# Shaping a minibinder against a STAS domain protein

The target is a STAS domain-containing protein from a Leptospiraceae bacterium, and the sequence shown may be one domain of it. Its site is mostly helical, with nonpolar side chains bordered by lysines, arginines and a short loop.

Target sequence: MAINNLKVDEFEVETTLNKSVLELKFRGSIHAANPEEFMQPFFDDIINEALSRKLSLKCDFVELEYMNSASIPPLIHLLRQLAENEINGDFIYDSSRKVQTASFRALDVIARKSDYTNVKGV

The binder has 66 residues and lays two helices against this site.

Starting binder sequence: RLSPVEVIERIVAYIFRRIQSIVERAEEDDGSFGDGEAEVERILDSLRDLIDRLFDRHLPLLFRRR

All structures and outcomes here come from computation, and none has been measured in the laboratory. Each variant is made from, and compared with, the best design so far, called the reference. At first, that is the starting design.

## 1. E24T and E27D

On the binder's first helix, E24 grazes target Y66 and V99, while E27 grazes target K98 and V99. What happens when both become shorter?

Result: Predicted binding is about the same, and the reference stays. Binder D27 forms a salt bridge with target K98, but binder F33 and L62 stop packing against target K98 and R80, respectively. The gain and losses may cancel.

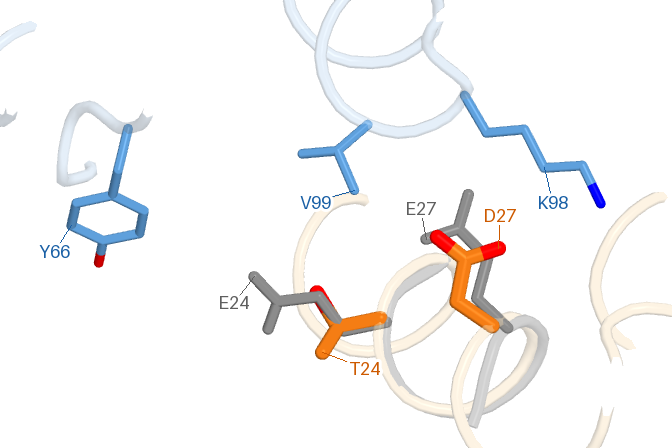
E24T and E27D near target Y66, K98 and V99, with old side chains in gray, new ones in orange and target residues in blue. The close-ups each come from a single predicted structure, whose polar contacts are dashed; some don't hold up in repeat predictions, and the text doesn't count them.

## 2. E9Y and L47N

Binder E9, on the first helix, lies against target P73 and I76. Binder L47, on the second, meets target A106 and V109. How do an aromatic ring and a small amide fare in their places?

Result: The pair is predicted to weaken binding greatly and is dropped. No reliable pose emerges. Asparagine plausibly suits the nonpolar patch less well than leucine, but the two effects cannot be separated here.

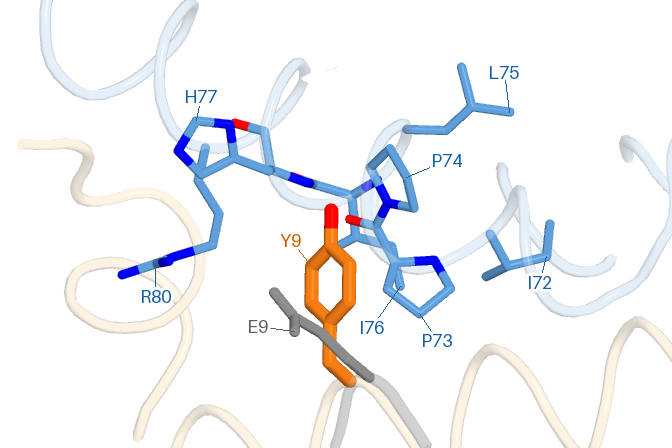
E9Y, laid onto the earlier design's pose, near target P73, I76, H77 and R80.

## 3. F16K and D52E

Binder F16, midway along the first helix, nestles among target M67, S69, I72 and S103. On the second helix, D52 forms a salt bridge with target K113. What follows from a lysine at 16 and a longer acid at 52?

Result: This variant is far less likely to bind, by the model, and is set aside. Its placement is uncertain. Since D52E preserves the charge, the likelier cause is putting a charged amine where a hydrophobic ring fits.

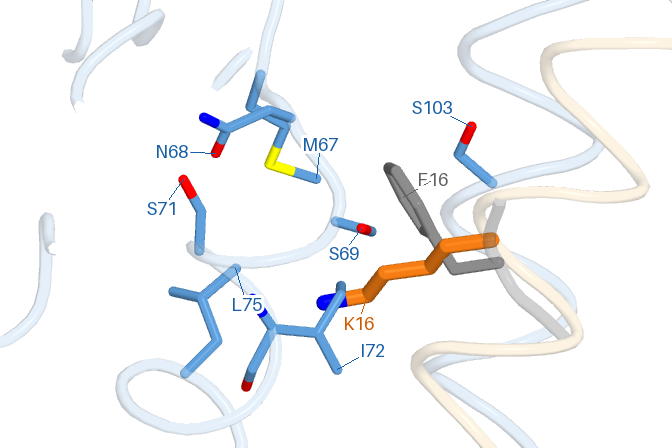
F16K, superposed on the earlier design's pose, with target M67, S69, I72 and S103.

## 4. L44Y and L62E

On the binder's second helix, L44 touches target R105 and A106, while L62 rests against target R80 and hydrogen bonds to it through the backbone. Do more polar side chains suit these spots?

Result: The predicted effect is negative, so the reference stands. Binder Y44 keeps the old neighbors and adds packing and a hydrogen bond at target A102, the latter to its backbone. Binder E62 has no lasting contact, a loss that may outweigh the gain. An acid near an arginine does not guarantee a salt bridge.

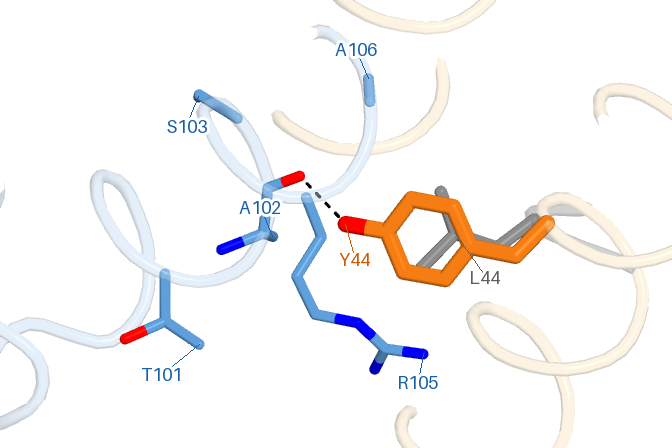
L44Y beside target A102, R105 and A106.

## 5. F55N and L62M

Binder F55, on the second helix, leans on target K113, and binder L62 engages target R80. What do asparagine and methionine do here?

Result: The substitutions are predicted to be harmless, but bring no gain and are not kept. Binder N55 still meets target K113, and binder M62 packs against target R80 without the backbone hydrogen bond. Position 55 apparently does not require a ring.

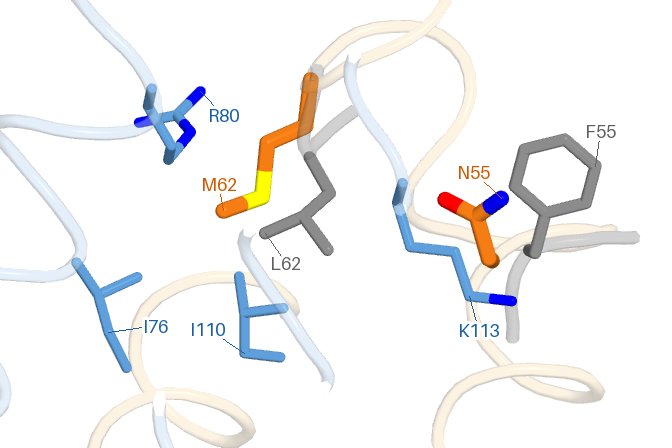
F55N and L62M with target I76, R80, I110 and K113.

## 6. E27D and E41Y

Binder E27 brushes target K98 and V99, and binder E41, on the second helix, forms a salt bridge with target R105. What if the first acid shortens and the second becomes tyrosine?

Result: The variant is expected to be a weaker binder and is discarded. It has no dependable pose. Because E27D is tolerated in variant 1, suspicion falls on E41Y, which removes a charge partner for target R105.

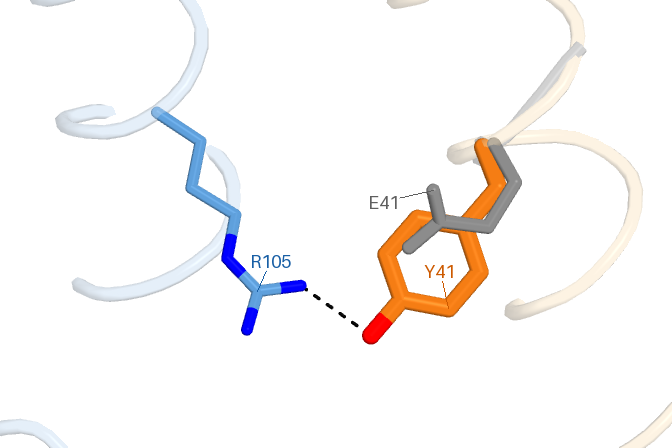
E41Y next to target R105.

## 7. F16L and F33A

Binder F16 contacts target M67, S69, I72 and S103, while F33, in the binder's connecting loop, touches target K98. Can smaller nonpolar groups stand in for these rings?

Result: The predicted effect is strongly negative, and neither substitution is kept. The binder cannot be placed with confidence. Together with variant 3, this suggests that position 16 needs the ring's size and shape, although F33A may contribute.

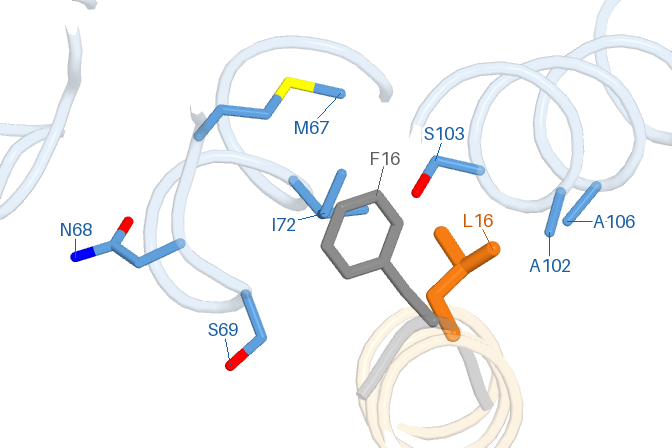
F16L among target M67, S69, I72, S103 and A106.

## 8. I8V and R66Q

Binder I8, on the first helix, only just reaches target I110, and the binder's last residue, R66, has no stable partner. Does trimming one and neutralizing the other matter?

Result: Expected binding hardly moves, and the reference remains. Binder V8 still skims target I110, and Q66 stays free. Both positions seem peripheral.

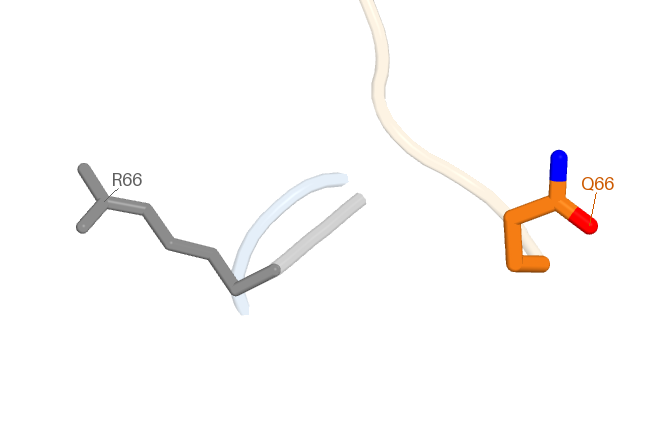
R66Q, with the old binder laid onto the new pose and no target residue close enough to draw.

## 9. I51Y and R66H

Binder I51, on the second helix, sits against target V109, I110 and K113, whereas binder R66 is unengaged. How does the site receive tyrosine at 51, with histidine at the tail?

Result: The pair is predicted to be harmful and is left behind. No trustworthy pose is available. Since the tail tolerates change in variant 8, a reasonable inference is that tyrosine is too bulky or polar for position 51.

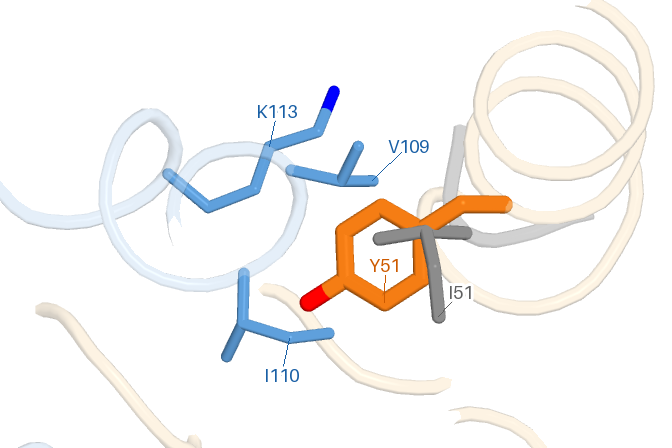
I51Y facing target V109, I110 and K113.

## 10. E9R and L44I

Binder E9 touches target P73 and I76, and binder L44 touches target R105 and A106. What comes of reversing the charge at 9 and moving the side chain's branch at 44?

Result: Binding is predicted to weaken, so the reference holds. The pose is unresolved. Arginine might be repelled by nearby target R80, or isoleucine might fit less well than leucine.

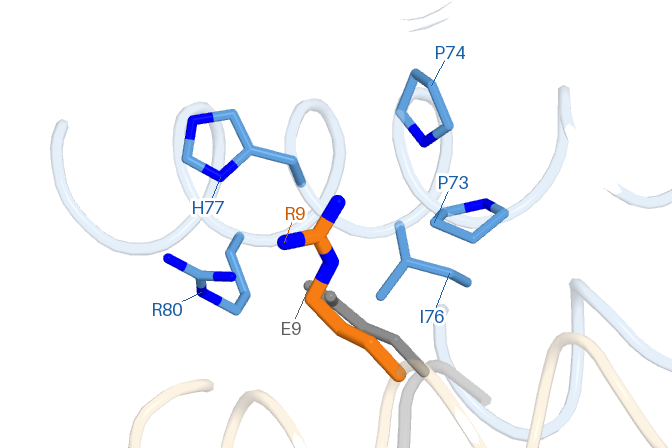
E9R near target P73, I76, H77 and R80.

## 11. I51A and R65P

Binder I51 contacts target V109, I110 and K113, and R65 in the binder's tail forms a salt bridge with target E86. What do alanine and proline change?

Result: The predicted effect is neutral, and the variant is not adopted. Binder A51 only grazes target V109 and K113, and P65 loses the salt bridge. Set beside variant 9, position 51 appears to accept shrinking more readily than enlargement.

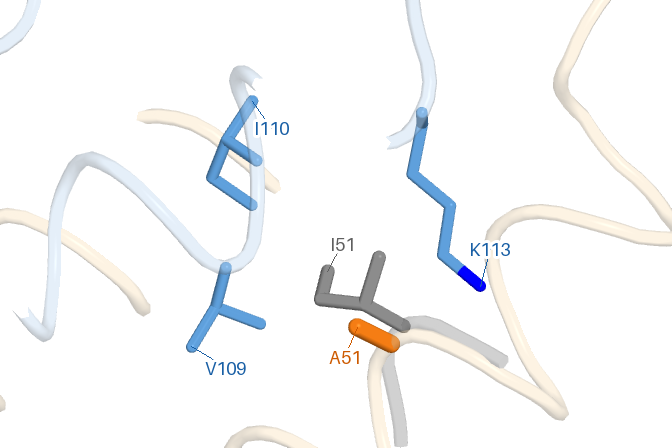
I51A opposite target V109, I110 and K113.

## 12. Q20F and F55L

Binder Q20, on the first helix, hydrogen bonds to the backbone of target M67, and binder F55 rests on target K113. Are phenylalanine and leucine suitable replacements?

Result: This is expected to be a much weaker binder, and it is dropped. No clear pose emerges. Position 55 tolerates change in variant 5, which points toward Q20F: a phenyl ring cannot supply the amide's hydrogen bond to the target loop.

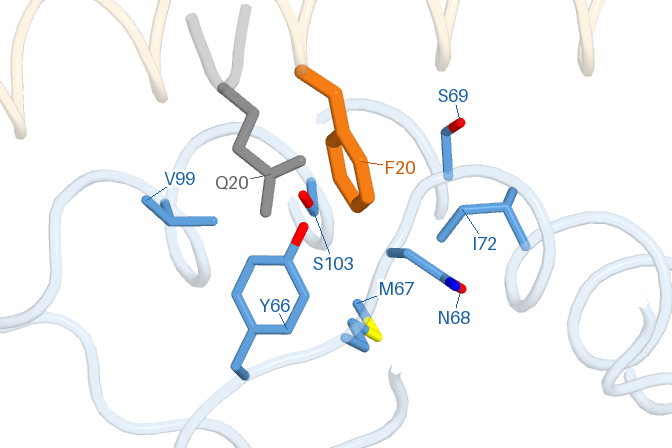
Q20F beside target Y66, M67, N68 and V99.

## 13. E41Y and L44D

Binder E41 pairs with target R105, and binder L44 lies against target R105 and A106. What if the acid effectively moves one helical turn, to 44, leaving tyrosine at 41?

Result: The model makes binding much less likely, and the reference is retained. The geometry is uncertain. The setback exceeds that of variant 6, which shares E41Y, perhaps because aspartate favors helices poorly and brings charge against nonpolar target A106.

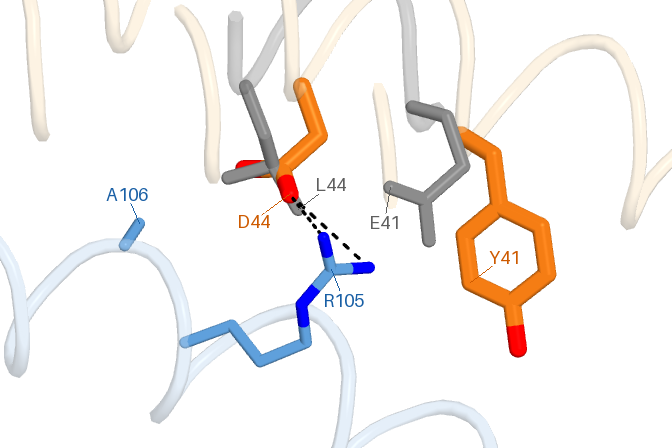
E41Y and L44D with target R105 and A106.

## 14. E41D and F55V

Binder E41 bridges to target R105, and binder F55 contacts target K113. What happens with a shorter acid and a smaller hydrophobic group?

Result: Predicted binding is essentially unchanged, and the pair is not carried forward. Binder D41 preserves the salt bridge, and V55 still reaches target K113. Elsewhere, binder A13 loses contact with target S69, while binder R48 is no longer near the like charge of target R105. Charge may matter more than length at 41.

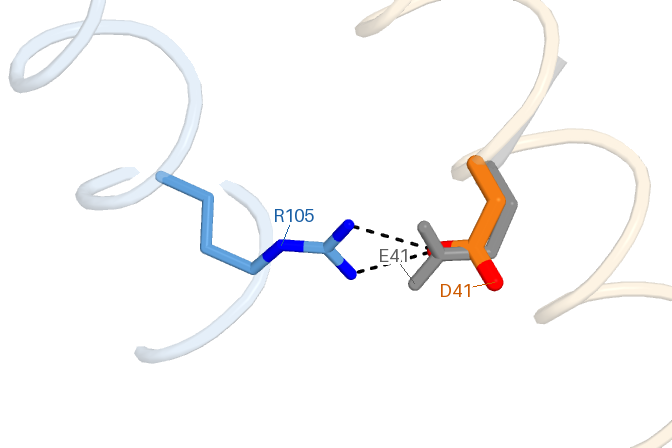
E41D alongside target R105.

## 15. E9Y and Q20L

Binder E9 meets target P73 and I76, while binder Q20 bonds to the backbone of target M67. How do tyrosine and leucine perform together?

Result: They are predicted to be very harmful and are discarded. There is no reliable pose to inspect. As in variant 12, a nonpolar group replaces the amide at 20, so the lost hydrogen bond is a plausible shared cause. Tyrosine's own effect remains unknown.

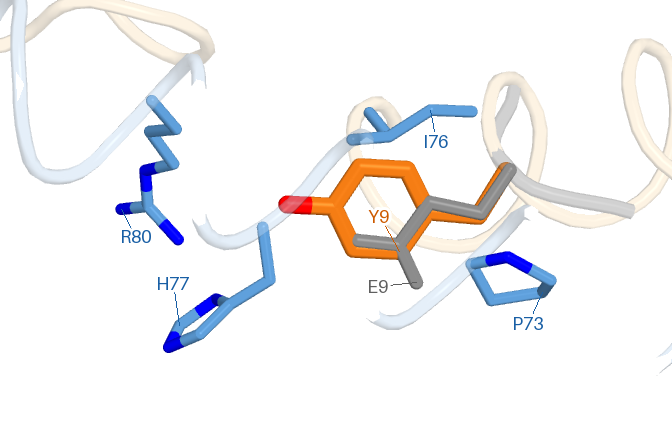
E9Y with target P73, I76, H77 and R80.

## 16. R17A and F55V

Binder R17, on the first helix, hydrogen bonds to target S69, and binder F55 lies on target K113. What does reducing both side chains do?

Result: The pair is predicted to strengthen binding, and this variant becomes the reference. Binder A17 only brushes target S69, while V55 maintains contact with target K113. F55V also appears in the neutral variant 14, which hints at a role for R17A without isolating it. The contacts do not explain the gain.

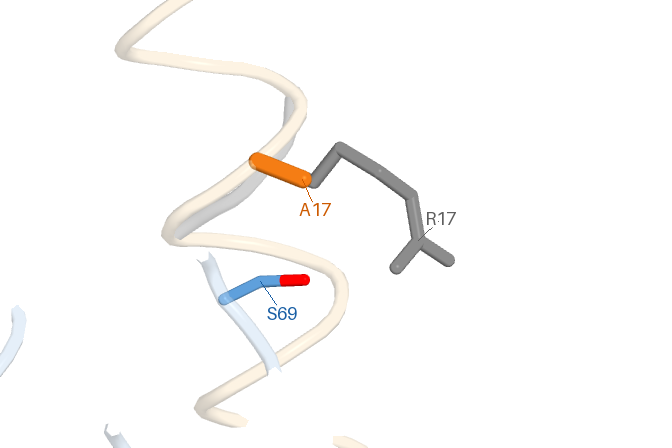
R17A next to target S69.

## 17. E9Y and D52E

The reference now carries A17 and V55. Binder E9 still touches target P73 and I76, and binder D52 pairs with target K113. What do a ring at 9 and a longer acid at 52 bring?

Result: The predicted effect is strongly positive, and both substitutions are kept. Binder Y9 packs against target P73, I76, H77 and R80, hydrogen bonding to H77 and R80. Binder E52 lies along target V109 and K113 and forms salt bridges with target R112 and K113.

Other contacts shift too. Binder F16 gains target A106 and L107, binder A13 trades target S69 for P73, and binder V12 loses target I72 and I110. Greater reach at both substituted positions probably helps, though neither earns the credit alone. Both occur in earlier variants with large predicted losses, which suggests that their partners there were responsible, although the reference has also changed.

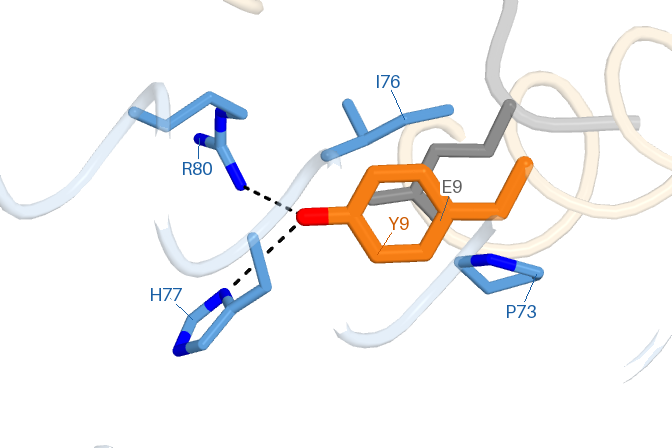
E9Y among target P73, I76, H77 and R80.

## What this target wants from a binder

Variant 17 is the best design overall. It carries E9Y, R17A, D52E and F55V, has a confidently modelled interface, and is expected to bind far more strongly than the starting design.

Final binder sequence: RLSPVEVIYRIVAYIFARIQSIVERAEEDDGSFGDGEAEVERILDSLRDLIERLVDRHLPLLFRRR

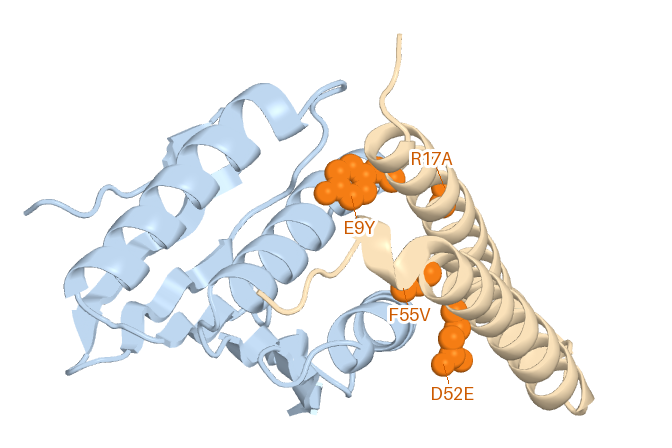
The final complex, with the target in pale blue, the binder in pale orange and side chains that differ from the start as orange spheres.

On the binder's first helix, the predictions favor phenylalanine at 16 against target I72, S103, A106 and L107, and glutamine at 20 to bond with the backbone of target M67. The best design adds tyrosine at 9, combining packing with hydrogen bonds to target H77 and R80, and a small residue at 17.

On the second helix, they favor acids facing the target's basic rim: binder E52 reaches target R112 and K113, and binder D56 also pairs with K113. A modest nonpolar side chain suits 51, and valine suffices at 55. Beyond the helix, binder F63 sits among target R80, A83, I110, K113 and S114, although no variant tests it.

Because substitutions come in pairs, the cautions are inferences. Binder positions 41, 44 and 47 are not among the final contacts, yet the earlier predictions favor keeping an acid at 41 and leucines at 44 and 47. They also argue against a charged or smaller residue at 16, a nonpolar one at 20, arginine at 9 and a bulky ring at 51.